# Mutating a nanobody against ethylene response sensor 1

The target was the GAF domain of ethylene response sensor 1 from Arabidopsis thaliana.

Target sequence: DRHTILRTTLVELGKTLCLEECALWMPSQSGLYLQLSHTLSHKIQVGSSVPINLPIINELFNSAQAMHIPHSCPLAKIGPPVGRYSPPEVVSVRVPLLHLSNFQGSDWSDLSGKGYAIMVLILPTDGARKWRDHELELVENVADQVAVAL

Starting nanobody, numbered sequentially along the chain: QLQLQESGPGLVKPSETLSLTCTVSGGSVKDLDAWWGWIRQPPGKGLEWIGDIFYPGIATYNPSLENRVTISVDTSKNQFSLKLSSVTAADTAVYYCARSLVYSKSEDYYDVRGQGTLVTVSS

Modelled complex:
């Protein structure tokens, strides 16, 4: 079923890239928030919300490319360090919501995130590992697979 | 200038709920650049992180406390609060509220902290 396929896709991505976190944020019914729908780390509770009008979310919605985001961003917060903590690198990518492609009319007056979800991917907190270009391309390709599964 | 002030009862009975409020002055709890947090220091021990909240509703908690702790925001009063249920003597500590900036590059996790309030759990 769709839920199992989606969860499996996120788990396999996390395993393949050795991620601390792979999370999916979906627009709320109101369109005012993104809500956490899937998480590997369980550090942020499923159902948690961020305002969709955050500047970083607007940046993410404007490009299909994976982009670095601050580790302390609400989408990425794992929690404060215990001891000597090296902040992880975090990447995020938009995920098109293909079921919305059938929306009729030319008056798209509510453009605030209705067409996209966001994936957030976090490298391990205990390493100095950096995102590589081929990994970012994989993330973008998996975002397309996630879009089909939604 | 941003200032934080803790308030609440200084004495709480075991098994009851510890409840503290932090009043924010010179800034807003709705600040999208800020996390609002609680920390505590038990007598003779180091600081312990309790949790942070990002308005309007992402909270992250210390795993050792997460089953007993709730942090919330009251935007009408420009306050955020801590509730810690089922307290024991081990929860006796000085409690501080604090702010952490979302995009901070500082070595300090919190850039502003209240003066602290002692809460004693005693039968």

All structures and changes in binding described here were predicted by computation, and none was checked by measurement.

1. The first mutant combined P56Q in the binder's CDR2 loop with V102H in CDR3. P56 had rested against target P51, while V102 had touched target P74 and made a backbone hydrogen bond to target S72. If the binder took both mutations, the prediction went, its complex would form less readily. The mutant could not be placed reliably on the target, so its contacts offered no explanation and neither mutation could be blamed alone. The starting design remained the current lead.

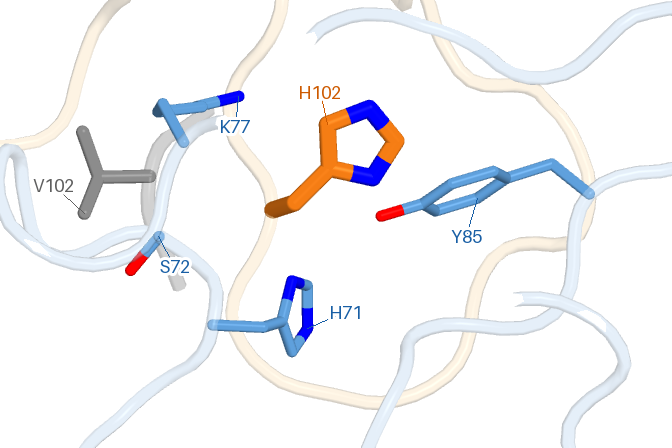
V102H near target H71, S72, K77 and Y85, with the old binder overlaid on the new pose (old side chain gray, new one orange, target residues blue). Each close-up shows one of several predicted models, with close polar atoms joined by dashes; only those that persist from model to model count as bonds in the text.

2. This mutant paired T60I in CDR2 with V102F. Binder T60 had only grazed target K43, I44 and K77, and V102 had engaged target S72 and P74. Upon these mutations, the modelled complex formed about as readily as before, and neither was kept. I60 settled against target I44 and K77, while F102 lay on target C73 and P74 without the hydrogen bond to S72. Better packing at one position may have offset a lost bond at the other.

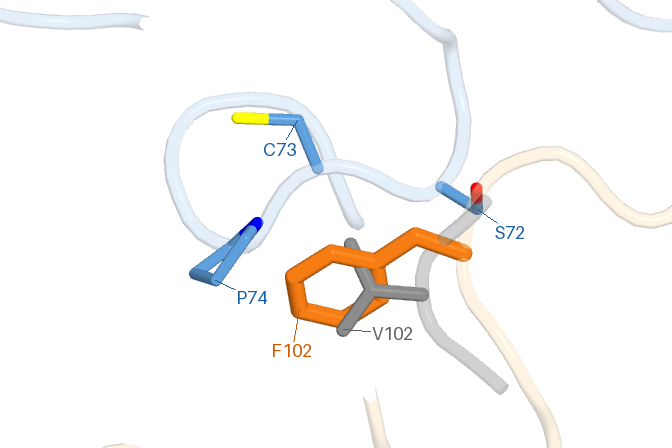
V102F beside target S72, C73 and P74.

3. Next came T60Y with Y109W in CDR3. Binder T60 had made only glancing contact, whereas Y109 had hydrogen-bonded to target K77 and leaned on both K77 and P80. The note on this pair: predicted binding probably went down, and the current lead stood. No dependable pose emerged, so it was unclear whether either of the enlarged side chains had trouble fitting.

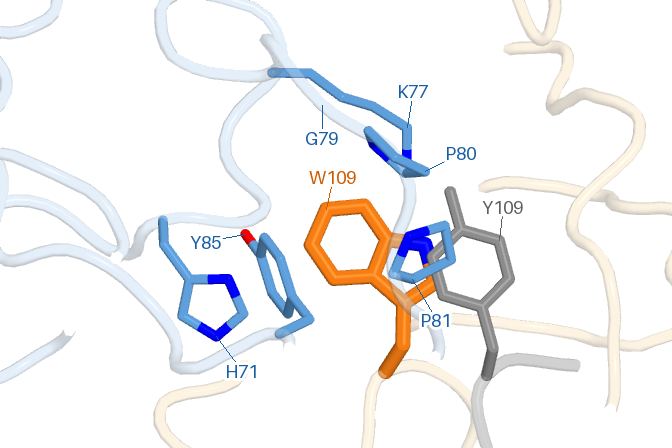
Y109W among target H71, K77, G79, P80, P81 and Y85.

4. V102F was then made alone, replacing the small binder side chain next to target P74, where the binder's backbone bonded to target S72. I'd call V102F a predicted loser for binding the target, and it was dropped. Its pose was too uncertain to read contacts from. Since the same mutation had been roughly neutral alongside T60I, the comparison suggested that the isoleucine had been making up for a costly phenylalanine.

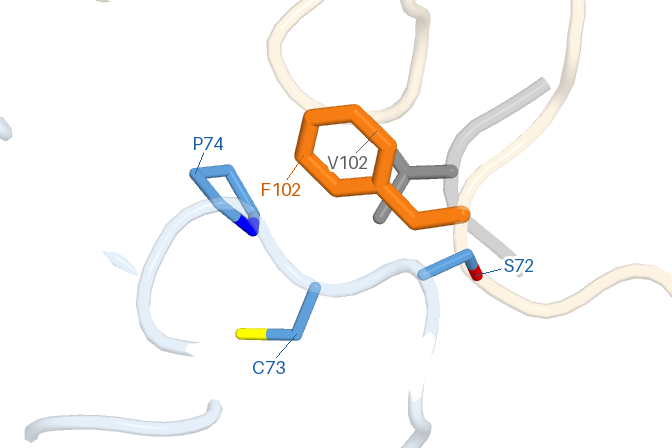
V102F with target S72, C73 and P74.

5. P56L and I58Y changed CDR2 in two places. Binder P56 had touched target P51, and I58 had lain across W25, S49 and V50 on the target's strands. If the binder carried this pair, its complex was expected to form less readily, so the current lead stayed. The mutant had no well-defined position on the target. Both replacements were bulkier and might have crowded the loop against the strands, but that was only a guess.

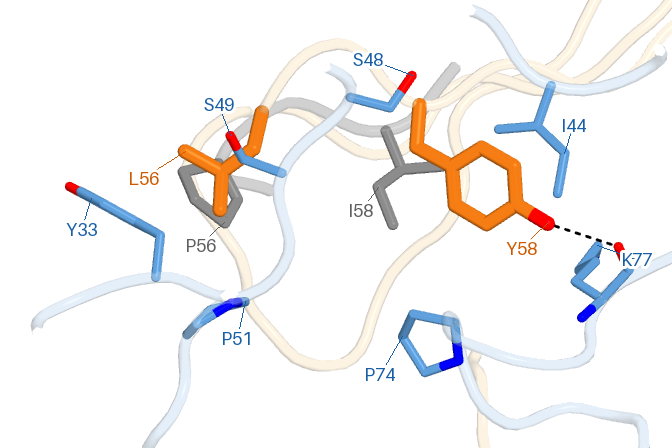
I58Y and P56L with target residues including I44, S48, S49, P51 and P74.

6. This mutant joined W35K in CDR1 to I58N. Binder W35 had hydrogen-bonded to the backbone of target S72 and pressed against P74 and K77, while I58 had covered target W25, S49 and V50. Upon the double mutation, the computed complex formed less readily, and the pair was discarded. There was no trustworthy pose to inspect. Trading two hydrophobic side chains for polar ones plausibly cost packing, and a lysine might also have been repelled by target K77, though the effects could not be separated.

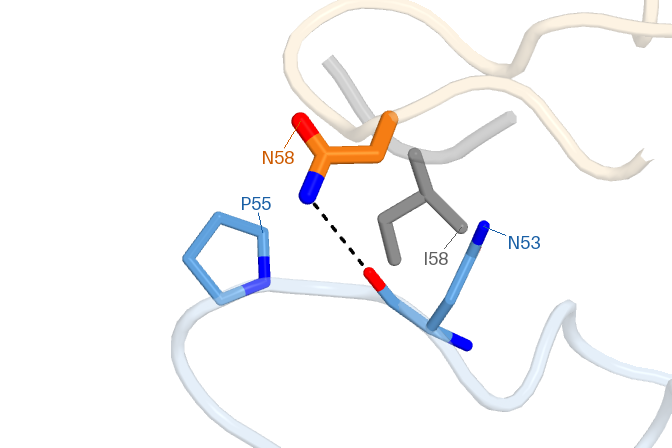
I58N near target N53 and P55, with the old binder overlaid on the new pose.

7. F54V in CDR2 came with L101N in CDR3. The ring of binder F54 had contacted target L54 and P74, while L101 had just brushed target S72. The note on these two: predicted binding went down, leaving the current lead unchanged. The new contacts could not be assigned with confidence. Losing an aromatic ring from a nonpolar patch seemed the likelier cause, although L101N might have disturbed its own loop.

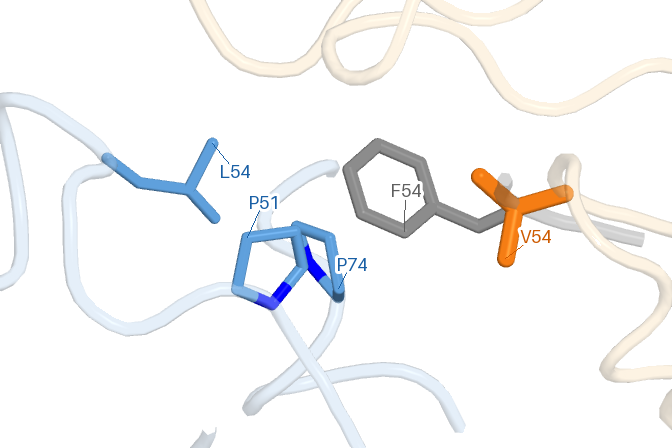
F54V beside target P51, L54 and P74.

8. V102H and Y103N altered neighbours in CDR3. Binder V102 had met target S72 and P74, and Y103 had rested on target P70. I'd call the pair neutral for predicted binding, and it was not carried forward. H102 preserved both the backbone bond to S72 and the contact with P74, while N103 gave up P70 and made its own backbone bond to S72. This stretch apparently tolerated some different side chains while its backbone stayed attached. The result also cast suspicion on P56Q in the first mutant, without proving it responsible.

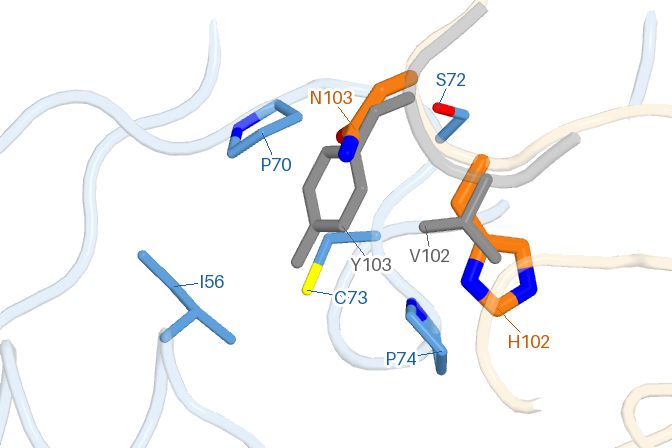
V102H and Y103N with target I56, P70, S72, C73 and P74.

9. The next mutant carried P56S in CDR2 and S106D in CDR3. Binder P56 had sat against target P51, and S106 had no consistent contact with the target. If the binder underwent both mutations, its complex was predicted to form far more readily, and this mutant became the current lead. S56 hydrogen-bonded to the backbone of target S49, while D106 still had no steady partner. Binder L32 and F54 gained contact with target P51, and T60 gained a hydrogen bond to target K77, although Y109 lost its contact with target P80. A small hydroxyl-bearing residue suits an exposed strand backbone, and removing proline may have let the loop settle. That made P56S the more visible explanation, but it was never tested apart from S106D.

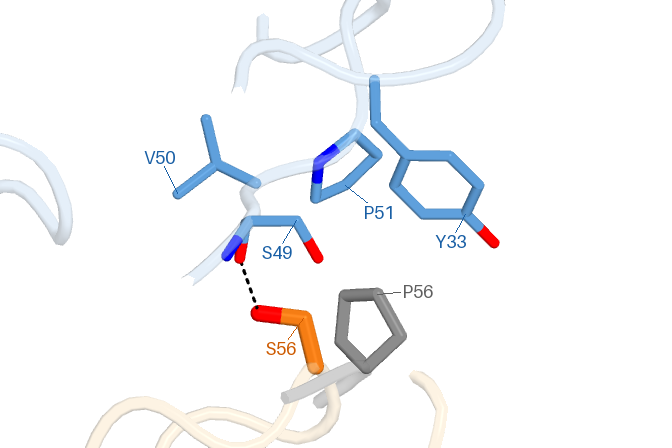
P56S beside target Y33, S49, V50 and P51.

10. F54T and I58L were made together in CDR2. In the current lead, F54 had touched target P51, L54 and P74, and I58 had touched target W25. Upon these mutations, the modelled complex formed far less readily, and both were left behind. No convincing pose was found. As with F54V, a small branched side chain probably could not cover the surface that the ring had spanned, though I58L could not be cleared on this evidence.

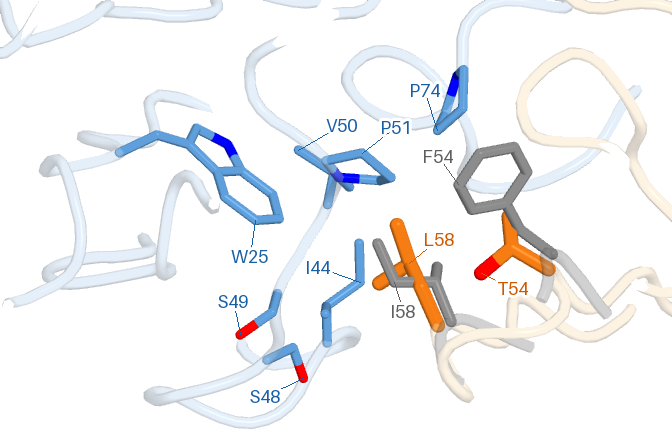
I58L and F54T with target residues including W25, I44, P51 and P74.

11. T60I returned, this time alone. In the current lead, binder T60 had lain against target K77 and hydrogen-bonded to it. I'd call T60I a predicted winner for binding the target, and it joined P56S and S106D in the current lead. I60 gave up the hydrogen bond but reached along target K77, I78 and G79. Binder I58 also picked up target I44, and V102 picked up target C73. The broader nonpolar contact seemed to be worth more than the threonine's bond, consistent with the comparison between mutants 2 and 4.

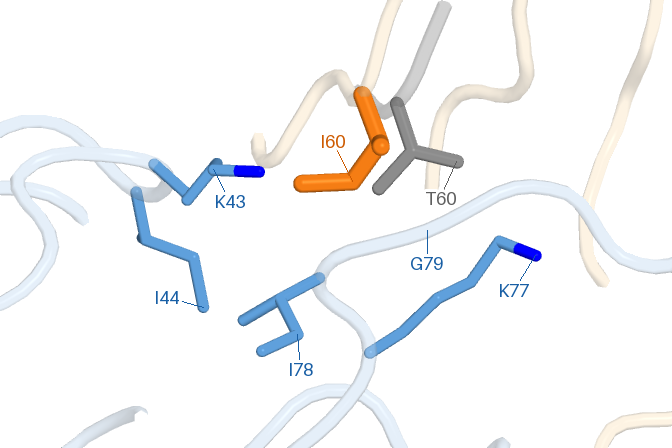
T60I among target K43, I44, K77, I78 and G79.

12. This mutant combined I58H with Y109W. By now binder I58 contacted target W25, I44, S48 and P74, and Y109 lay on target P81 and V82. The note on this combination: predicted binding went up slightly, and both mutations entered the current lead. H58 kept the isoleucine's contacts and added a hydrogen bond to the backbone of P74, while W109 rested on V82. Binder I60 gained target I44, and V102 lost target C73. The small gain could have come from the histidine, which can pack and hydrogen-bond at once, or from the tryptophan's larger surface.

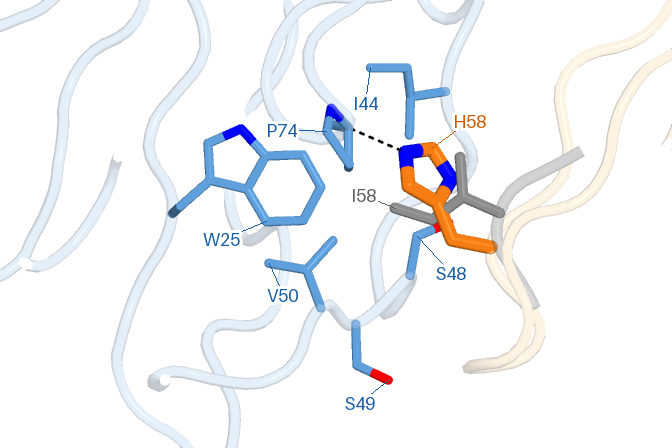
I58H with target W25, I44, S48, S49, V50 and P74.

13. H58L replaced the binder histidine that had nestled among target W25, I44, S48 and P74 and bonded to the P74 backbone. If the binder took this mutation, its complex was expected to form about as readily, so H58 stayed. L58 touched the same residues without the hydrogen bond. In CDR3, V102 regained target C73, E107 touched and hydrogen-bonded to target H71, and Y103 lost target P70. Filling the space at position 58 seemed to matter more than the bond, unless those CDR3 shifts compensated. The tolerance for leucine also pointed toward F54T as the problem in mutant 10, albeit in a different background.

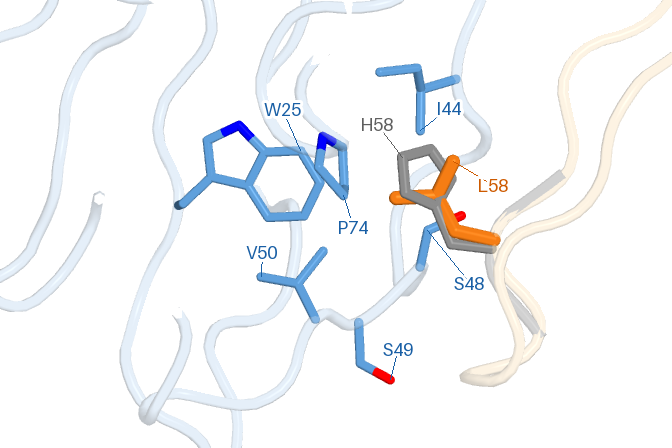
H58L with target W25, I44, S48, S49, V50 and P74.

14. W109F exchanged one aromatic residue for another in CDR3, where the binder's tryptophan had leaned on target V82. Upon W109F, the computed complex formed far less readily, and W109 was retained. F109 lost the V82 contact and made a backbone-to-backbone hydrogen bond with target P81. Binder W49, D52 and I60 lost their packing against target G79, K77 and I44, respectively. In return, binder D52 reached target P81, S56 reached target P51, and D108 formed a salt bridge with target K77. Phenylalanine lacks both the size of tryptophan and the hydroxyl of tyrosine, and it may have seated the loop differently, but this mix of gains and losses did not explain so large a drop.

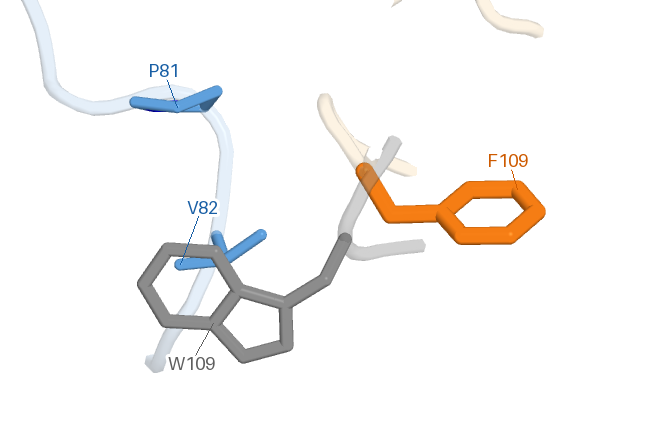
W109F beside target P81 and V82.

The best design overall was mutant 12, which carried P56S, I58H, T60I, S106D and Y109W. It was predicted to bind far better than the starting nanobody, and its interface was modelled with confidence.

Its sequence: QLQLQESGPGLVKPSETLSLTCTVSGGSVKDLDAWWGWIRQPPGKGLEWIGDIFYSGHAIYNPSLENRVTISVDTSKNQFSLKLSSVTAADTAVYYCARSLVYSKDEDWYDVRGQGTLVTVSS

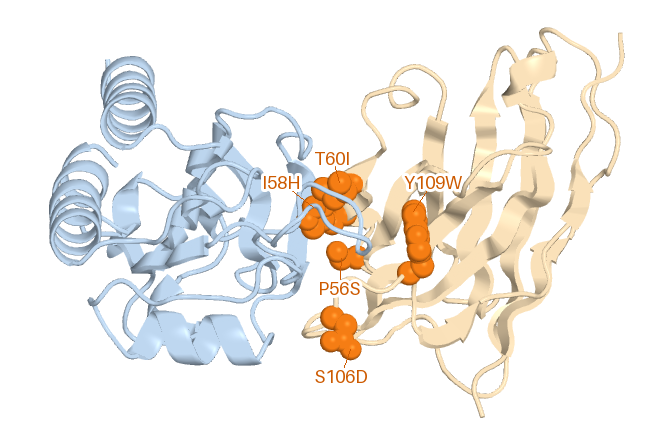
The whole final complex, with the target pale blue, the binder pale orange and the side chains that differ from the start as orange spheres.

Taken together, the predictions favored a binder that covered this proline-rich target surface with aromatic and other nonpolar side chains while hydrogen-bonding to its exposed backbone. Binder W35 lay on target P74 and K77 and bonded to S72, F54 spanned target P51 and P74, and framework W49 covered target G79 to P81. Binder D52 supplied a salt bridge to target K77.

Around that core, the predictions favored a small hydrogen-bonding serine at binder position 56, tested only together with D106, and a nonpolar isoleucine at 60. Position 58 accepted a medium-sized side chain, with histidine and leucine about equal. Position 102 was suited by valine, or by histidine alongside N103, both of which kept the backbone bond to target S72. At 109, tryptophan was strongly preferred to phenylalanine.

The clearest mutations to avoid, for predicted binding, were W109F and V102F, each tested alone. Shrinking F54, putting lysine at 35, and placing glutamine or leucine at 56 or tyrosine or asparagine at 58 also looked unfavorable, although that evidence came only from paired mutations.